# Mutating a nanobody against NADH-flavin reductase

This site on a betaproteobacterial NADH-flavin reductase is built mostly from loops, where small hydrophobic side chains lie among acidic and polar ones. A binder must cover the greasy surfaces without stranding polar groups away from water.

Target sequence: MVVGGAGSLEVAPGVQLVDTPEFPEQWKASALGAREALNLLRAETELNWTLLSPSAMLQPGQRTGQFRLGKDQLLVDAEGNSHISVEDYAVAMIDELEKGEHPRSRFTVGY

Starting nanobody: QVQLVESGGGLVQAGGSLRLSCAASGATSSIYRMTWFRQAPGKEREFVAAVYLSSGGTTYLPSVKGRFTISRDNAKNTVYLQMSSLKPEDTAVYYCGGGRGRYSLLDERFDYWGQGTQVTVSS

Predicted complex (target, then binder):
């Protein structure tokens, strides 16, 4: 299980979050590194890896147990925000460790 | 309420150029970005280009990058799409959308839409 970044999630087909002009410059180097890590994992043929990307905003909040899962597209709520609490990100990670529902793939979590 | 009106569409030969306009009126201060989409007959609506109103930053569909330029005239509340090196596959109705959300460029996340302007590129 790998802690991923949100930068490689798509905001439209063919358009990744890290490549948008509103992506904060202070985070860009780490987001590009996380994208490269995902590219390397996708070439892996032996290890049973799973990577969980957060929403665009990952912040301390509440443990609700109520969230959505996605694949390669950024999850955005009805207000146009992309967020998940650290607590619920951890819940999604533990759920995957117990269930193994995303073998050799990246998934994402958001409200 | 915001009203968006597209104009500038028409018939053009392949390799030619067109400039689309999207005039915004009403409560425009709530719009975070302005976006062009297009929809060809029998196809889903497709993101083309966006401009972010606070930074002036732009994002493009990869297949139009280098050929299309989005810009804004803040004084006129108007967004332009300059299209050059047009190809028959660029034929579509072009829509202007305005959204209050920060992240998704998918059309179901915009609060405001224009009625569209037809662009036809002949071979």
């Amino acid at each position: 299980m790998v802690v991923g970044g949100a930068g490689s999630l798509e905001v439209a087909p063919g358009v990744q979050l890290v490549d948008t002009p509103e992506f904060p410059e202070q985070w860009k180097a780490s987001a590009l590194g996380a994208r490269e890590a995902l590219n390397l994992l996708r070439a892996e043929t032996e290890l049973n890896w799973t990577l969980l990307s957060p929403s665009a905003m990952l912040q301390p909040g509440q443990r609700t147990g109520q969230f959505r899962l996605g694949k390669d597209q950024l999850l955005v709520d009805a207000e146009g925000n992309s967020h998940i609490s650290v607590e619920d990100y951890a819940v999604a990670m533990i759920d995957e460790l117990e269930k193994g529902e995303h073998p050799r793939s990246r998934f994402t979590v958001g409200y | 309420q915001v009203q968006l009106v597209e104009s500038g569409g028409g018939l053009v030969q392949a390799g030619g150029s067109l400039r689309l306009s999207c005039a915004a009126s009403g409560a425009t201060s709530s719009i975070y970005r302005m976006t062009w989409f297009r929809q060809a007959p029998g196809k889903e609506r497709e993101f083309v280009a966006a401009v972010y109103l606070s930074s002036g930053g732009t994002t493009y569909l990869p297949s139009v990058k280098g050929r299309f330029t989005i810009s804004r005239d803040n004084a006129k509340n108007t967004v332009y799409l300059q299209m050059s090196s047009l190809k028959p596959e660029d034929t579509a109705v072009y829509y202007c959308g305005g959204g209050r959300g920060r992240y998704s460029l998918l059309d179901e996340r915009f609060d405001y839409w224009g009625q569209g302007t037809q662009v036809t590129v002949s071979s």

The structures are predicted, and every binding outcome is computed from them rather than measured. Numbering runs sequentially along each chain, without an antibody scheme, and CDR1 to CDR3 are the nanobody's binding loops. Each candidate is made from, and compared with, the best so far, called the working design.

## Glu108 to Arg

With Glu108 mutated to Arg, the binder is predicted to bind far more loosely. This CDR3 glutamate has no steady target contact, and the mutant cannot be placed reliably, so contacts do not explain the loss. The starting nanobody remains the working design.

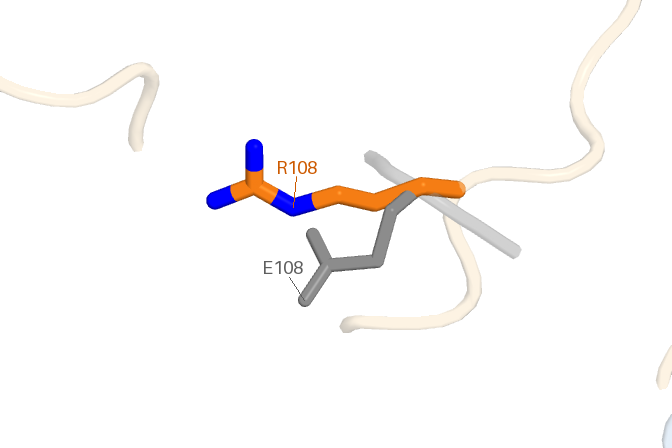
Glu108 to Arg, with the old side chain gray and the new one orange; target residues, blue in other close-ups, are too distant to draw. These views use one predicted model apiece and draw its polar contacts as dashes; the text counts only contacts that most of the models share.

## Tyr103 to Val

Relative to the working design, Tyr103 to Val seems to disfavor complex formation in the model. The CDR3 tyrosine rests against target Leu17, Ala56, Leu74, Asn81 and Ser82. The mutant's placement is uncertain, but valine is probably too short to span that patch. Tyr103 stays.

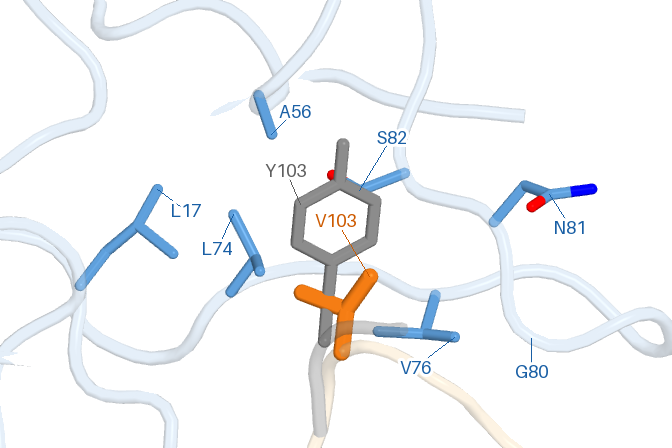
Tyr103 to Val, among target residues including Leu17, Ala56, Leu74 and Ser82.

## Arg109 to Asp

As for Arg109 to Asp, the binder ends up with better predicted binding. The CDR3 arginine hydrogen-bonds to the backbone of target Val76 and Asp77 but lies near the positively charged target Arg68. Aspartate only grazes Val76, so relief of repulsion may outweigh the lost bonds. Binder Leu106 also gains contact with target Gln73, while binder Tyr103 leaves target Asn81. Asp109 is carried forward.

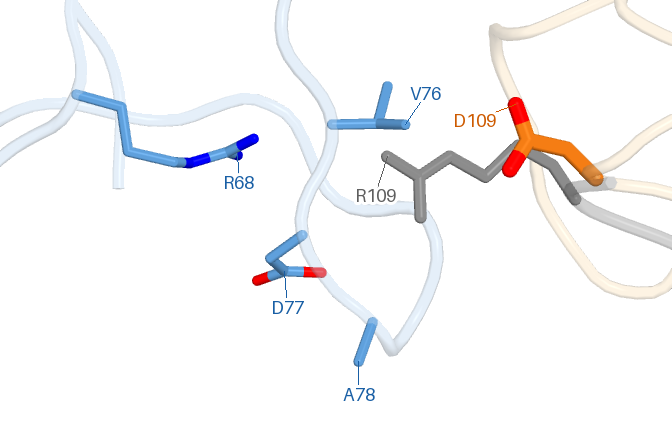
Arg109 to Asp, beside target Arg68, Val76, Asp77 and Ala78.

## Ser104 to Asn

After Ser104 to Asn, the binder shows a large computed loss in affinity. This CDR3 position trades packing against target Val76 for hydrogen bonds to the backbone of target Gly80, and the nanobody shifts. Its Leu105 and Leu106 gain contacts, but its Tyr103 leaves target Leu17 and Ala56, and its Ser55 loses a hydrogen bond to target Glu22. The new bonds apparently cannot repay that disruption, and Ser104 stays.

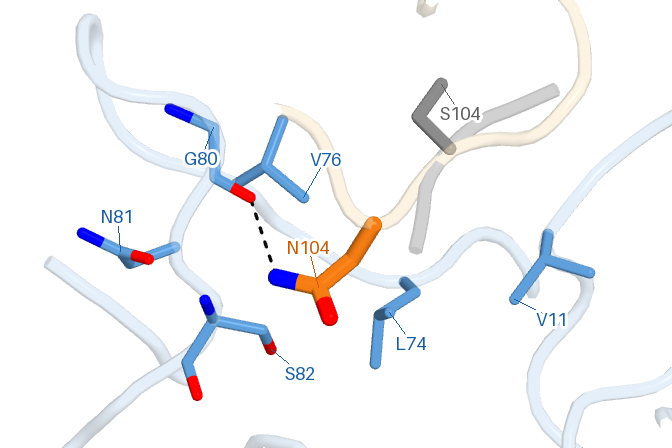
Ser104 to Asn, near target residues including Val76 and Gly80.

## Tyr52 to Trp, Gly57 to Tyr, Thr58 to Leu

With Tyr52 to Trp, Gly57 to Tyr and Thr58 to Leu, the binder is expected to bind much less tightly. In CDR2, Tyr52 lies against target Pro21 and Glu22, while the other two brush Pro21. Added bulk may crowd this loop, but no dependable structure shows it. All three mutations are dropped.

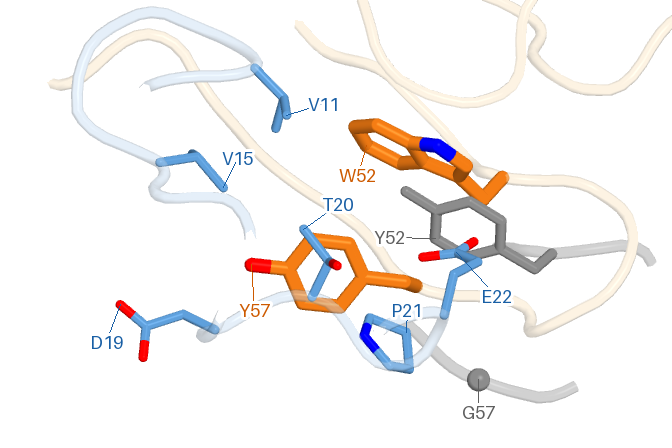
Tyr52 to Trp and Gly57 to Tyr, near target residues including Pro21 and Glu22.

## Leu106 to Tyr

Mutating Leu106 to Tyr gives a binder predicted to hold the target more tightly. This CDR3 leucine contacts only target Gln73, whereas tyrosine also covers target Val11, Ala12 and Pro13. A broad ring plausibly suits that run of small nonpolar residues. Tyr106 joins the working design.

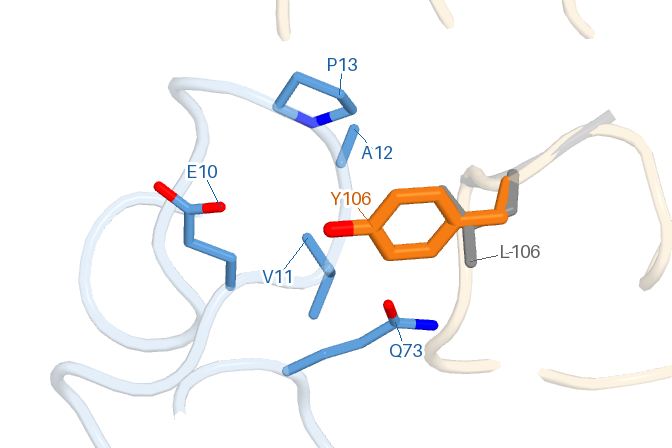
Leu106 to Tyr, beside target Glu10, Val11, Ala12, Pro13 and Gln73.

## Gly101 to Ala, Tyr103 to Arg, Asp109 to Gly

Together, Gly101 to Ala, Tyr103 to Arg and Asp109 to Gly seem to strongly disfavor the modelled complex. Within CDR3, Gly101 skims target Glu79 and Gly80, Asp109 skims target Val76, and Tyr103 occupies its largely hydrophobic patch. A charge there could be costly, but no mutation is isolated and the candidate has no reliable placement. It is set aside.

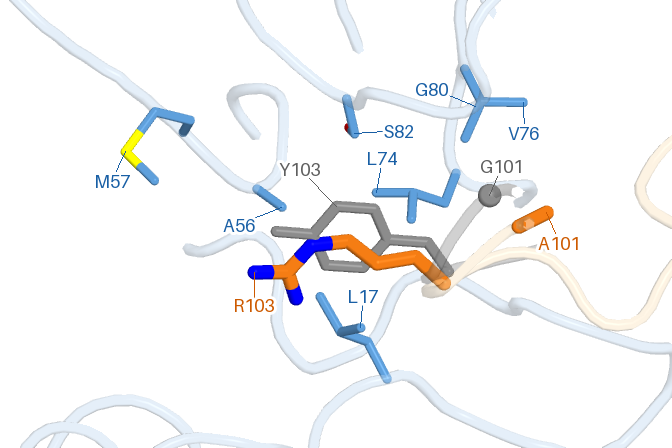
Tyr103 to Arg and Gly101 to Ala, with target residues including Leu17, Leu74 and Gly80.

## Thr59 to Tyr, Gly101 to Ala, Tyr106 to Val

Given Thr59 to Tyr, Gly101 to Ala and Tyr106 to Val, predicted binding ends up far worse. Thr59 in CDR2 and Gly101 in CDR3 make only glancing contacts, while Tyr106 covers target Val11 to Pro13. Losing that ring is a plausible cause, though the mutant complex is too uncertain to confirm it. The working design is unchanged.

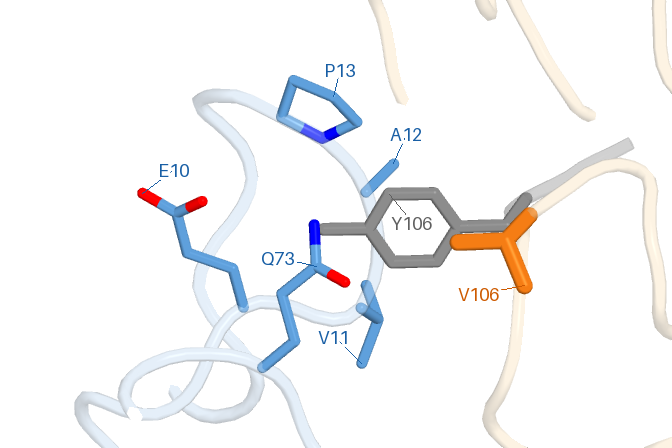
Tyr106 to Val, beside target Glu10 to Pro13 and Gln73.

## Tyr52 to Phe, Gly57 to Leu, Leu105 to Asp

After Tyr52 to Phe, Gly57 to Leu and Leu105 to Asp, computed affinity falls steeply. The two CDR2 positions face target Pro21, while Leu105 in CDR3 packs against target Val11 and shares a backbone hydrogen bond with it. Aspartate may be ill suited to that nonpolar neighbour, but three changes and no trustworthy structure leave the cause open. None is kept.

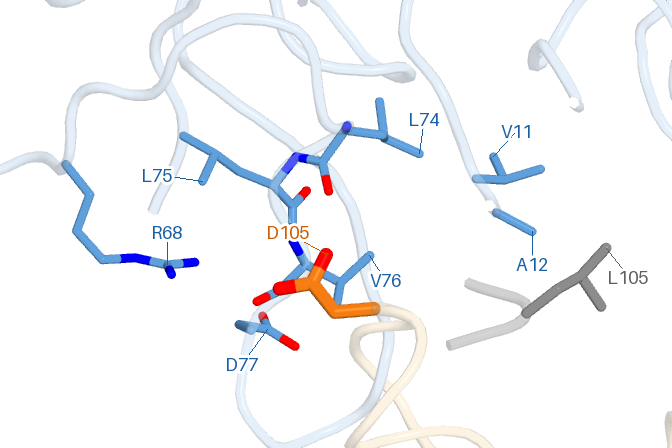
Leu105 to Asp, laid onto the earlier design's pose, near target residues including Val11 and Leu74.

## Ser54 to Tyr, Thr58 to Leu, Thr59 to His

With Ser54 to Tyr, Thr58 to Leu and Thr59 to His, much weaker binding is expected. In CDR2, position 54 loses its faint contact with target Glu22, position 58 still grazes target Pro21, and His59 settles against target Thr20 and Pro21. Binder Leu105 gains target Ala12, but the binder's framework Phe47 loses target Ala12 and Val15, which may outweigh the gains. The candidate is dropped.

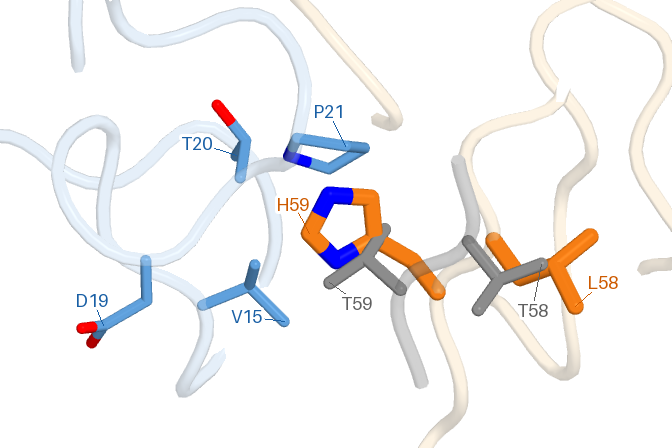
Thr59 to His and Thr58 to Leu, with target Val15, Asp19, Thr20 and Pro21.

## Tyr106 to Ala

Tyr106 to Ala yields a binder predicted to bind far more loosely. Alanine makes a backbone hydrogen bond with target Val11 but gives up all the ring's packing, suggesting that side-chain coverage matters here. Tyr106 stays.

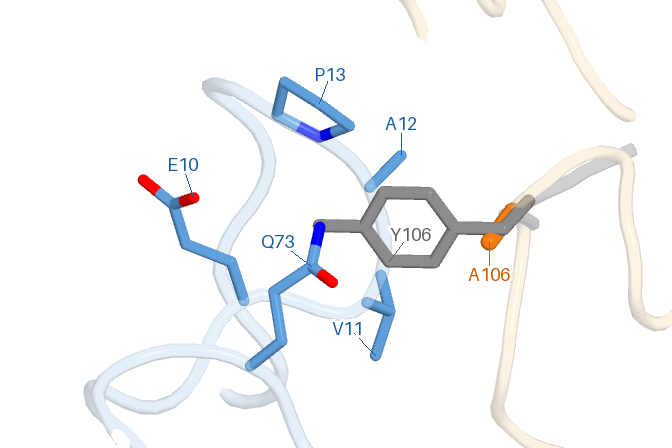
Tyr106 to Ala, facing target Glu10 to Pro13 and Gln73.

## Ser29 to Asp

In the model, Ser29 to Asp seems to leave complex formation essentially unaffected. Neither residue at this CDR1 position makes a lasting target contact. The working design keeps serine.

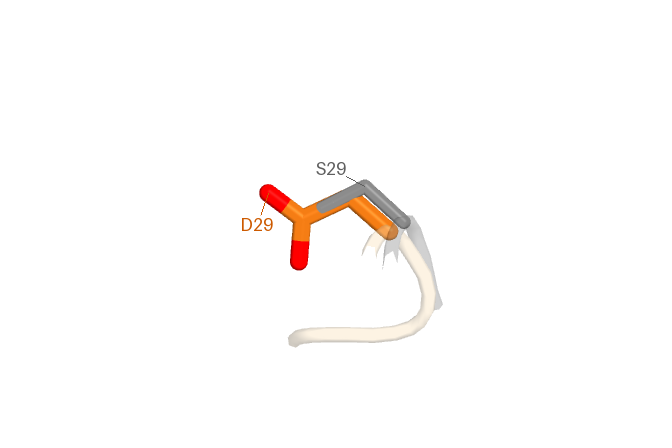
Ser29 to Asp, with no target residue near enough to draw.

## Ser29 to Asp, Leu53 to Pro, Glu108 to Arg

As for Ser29 to Asp, Leu53 to Pro and Glu108 to Arg, the binder ends up binding better in the prediction. Asp29 still has no steady contact, Pro53 in CDR2 now brushes target Glu22, and Arg108 hydrogen-bonds to target Gln73, which glutamate only skimmed. New hydrogen bonds also link binder Ser54 to target Glu22 and binder Tyr106 to target Glu10.

Proline may help shape CDR2, but no single mutation can take the credit. Arg108 alone fares badly in the starting nanobody, so its effect may depend on its surroundings. All three are carried forward.

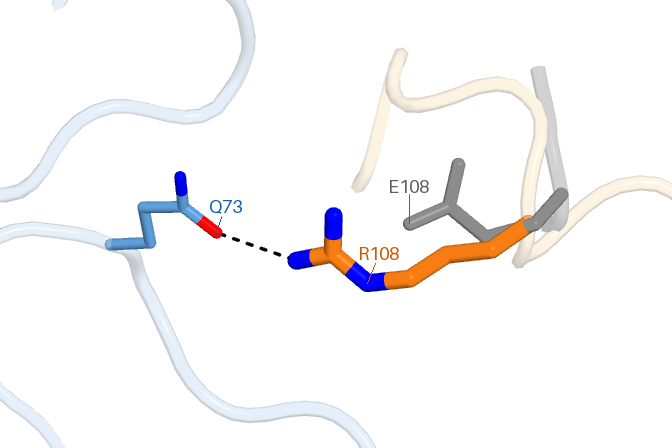
Glu108 to Arg, beside target Gln73.

## Tyr52 to Ile

After Tyr52 to Ile, the binder shows a loss in predicted affinity. The CDR2 ring spans target Thr20, Pro21 and Glu22, whereas isoleucine reaches only Pro21. Binder Arg33 gains a salt bridge to target Glu22, apparently too little to offset reduced packing and the loss of the new hydrogen bonds from binder Ser54 and Tyr106. Tyr52 stays.

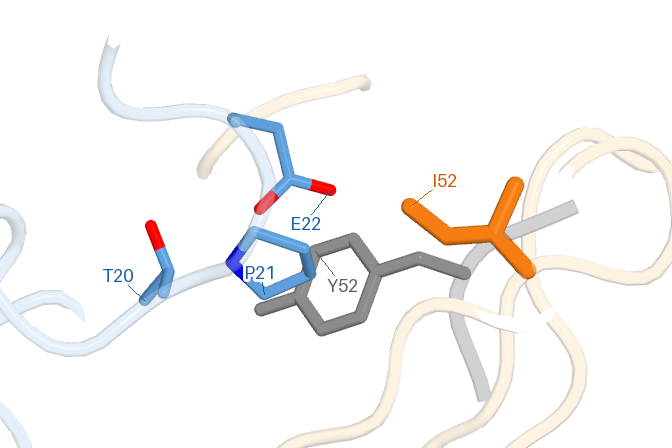
Tyr52 to Ile, with target Thr20, Pro21 and Glu22.

## Tyr106 to Asn

With Tyr106 to Asn, the binder is expected to bind less tightly. Asparagine hydrogen-bonds to target Gln73 and the backbone of target Val11, but loses the ring's packing and its bond to target Glu10. Polar contacts seem to be only a partial substitute, and tyrosine is retained.

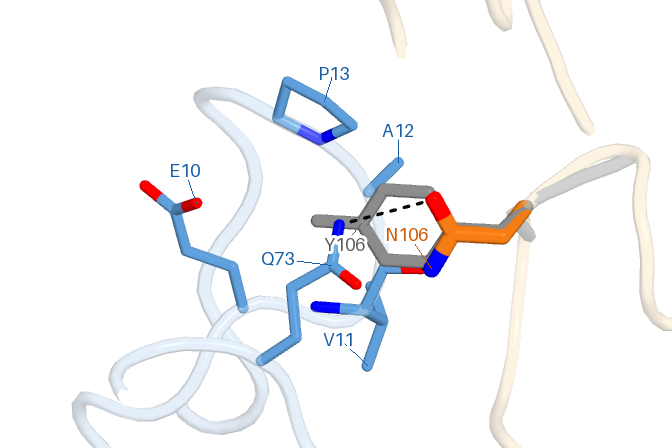
Tyr106 to Asn, beside target Glu10 to Pro13 and Gln73.

## Arg102 to Asn, Tyr103 to Phe, Tyr106 to His

Carrying Arg102 to Asn, Tyr103 to Phe and Tyr106 to His, the binder is predicted to bind far more loosely. In CDR3, position 102 still grazes target Gly80, and Phe103 keeps tyrosine's packing partners. His106 packs against and hydrogen-bonds to target Gln73 but leaves target Glu10 to Pro13, and binder Tyr32 loses its bond to target Glu22. The contacts point toward position 106 without isolating it. The candidate is discarded.

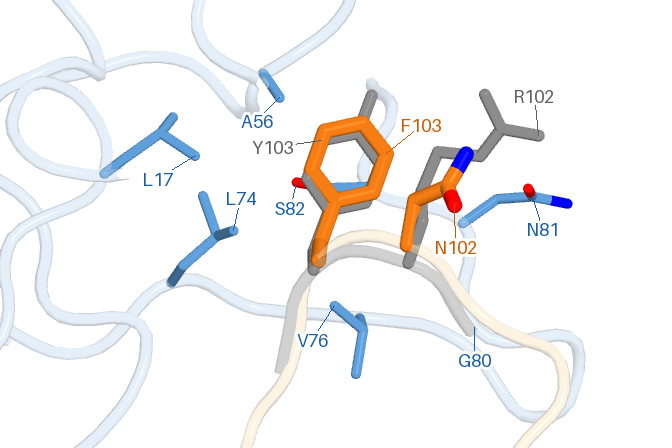
Tyr103 to Phe and Arg102 to Asn, with target residues including Leu17, Leu74 and Gly80.

## The resulting design

The best design carries Ser29 to Asp, Leu53 to Pro, Leu106 to Tyr, Glu108 to Arg and Arg109 to Asp. It is predicted to bind far better than the starting nanobody, with a confidently modelled interface.

Final sequence: QVQLVESGGGLVQAGGSLRLSCAASGATDSIYRMTWFRQAPGKEREFVAAVYPSSGGTTYLPSVKGRFTISRDNAKNTVYLQMSSLKPEDTAVYYCGGGRGRYSLYDRDFDYWGQGTQVTVSS

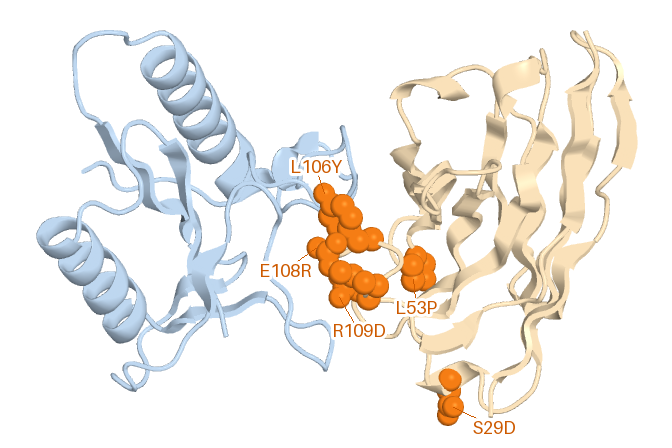
The final complex, with the target pale blue, the binder pale orange and the mutated side chains as orange spheres.

## What this target wants from a binder

The predictions favor tyrosine at three binder positions: 106 across target Val11 to Pro13, 103 against target Leu17, Ala56 and Leu74, and 52 along target Thr20 to Glu22. Nonpolar binder Leu105 and Phe47 add packing, and a small Ser104 fits against target Val76.

Around these, the favored design offers hydrogen-bond donors: Tyr32, Ser54 and Ser55 for target Glu22, Tyr106 for target Glu10, and Arg108 for target Gln73.

The predictions argue against replacing the three rings with smaller side chains, placing arginine at binder position 109 near target Arg68, and buying hydrogen bonds at the cost of packing. Added bulk at binder positions 57 to 59 also fares poorly, though it appears only in combined mutations.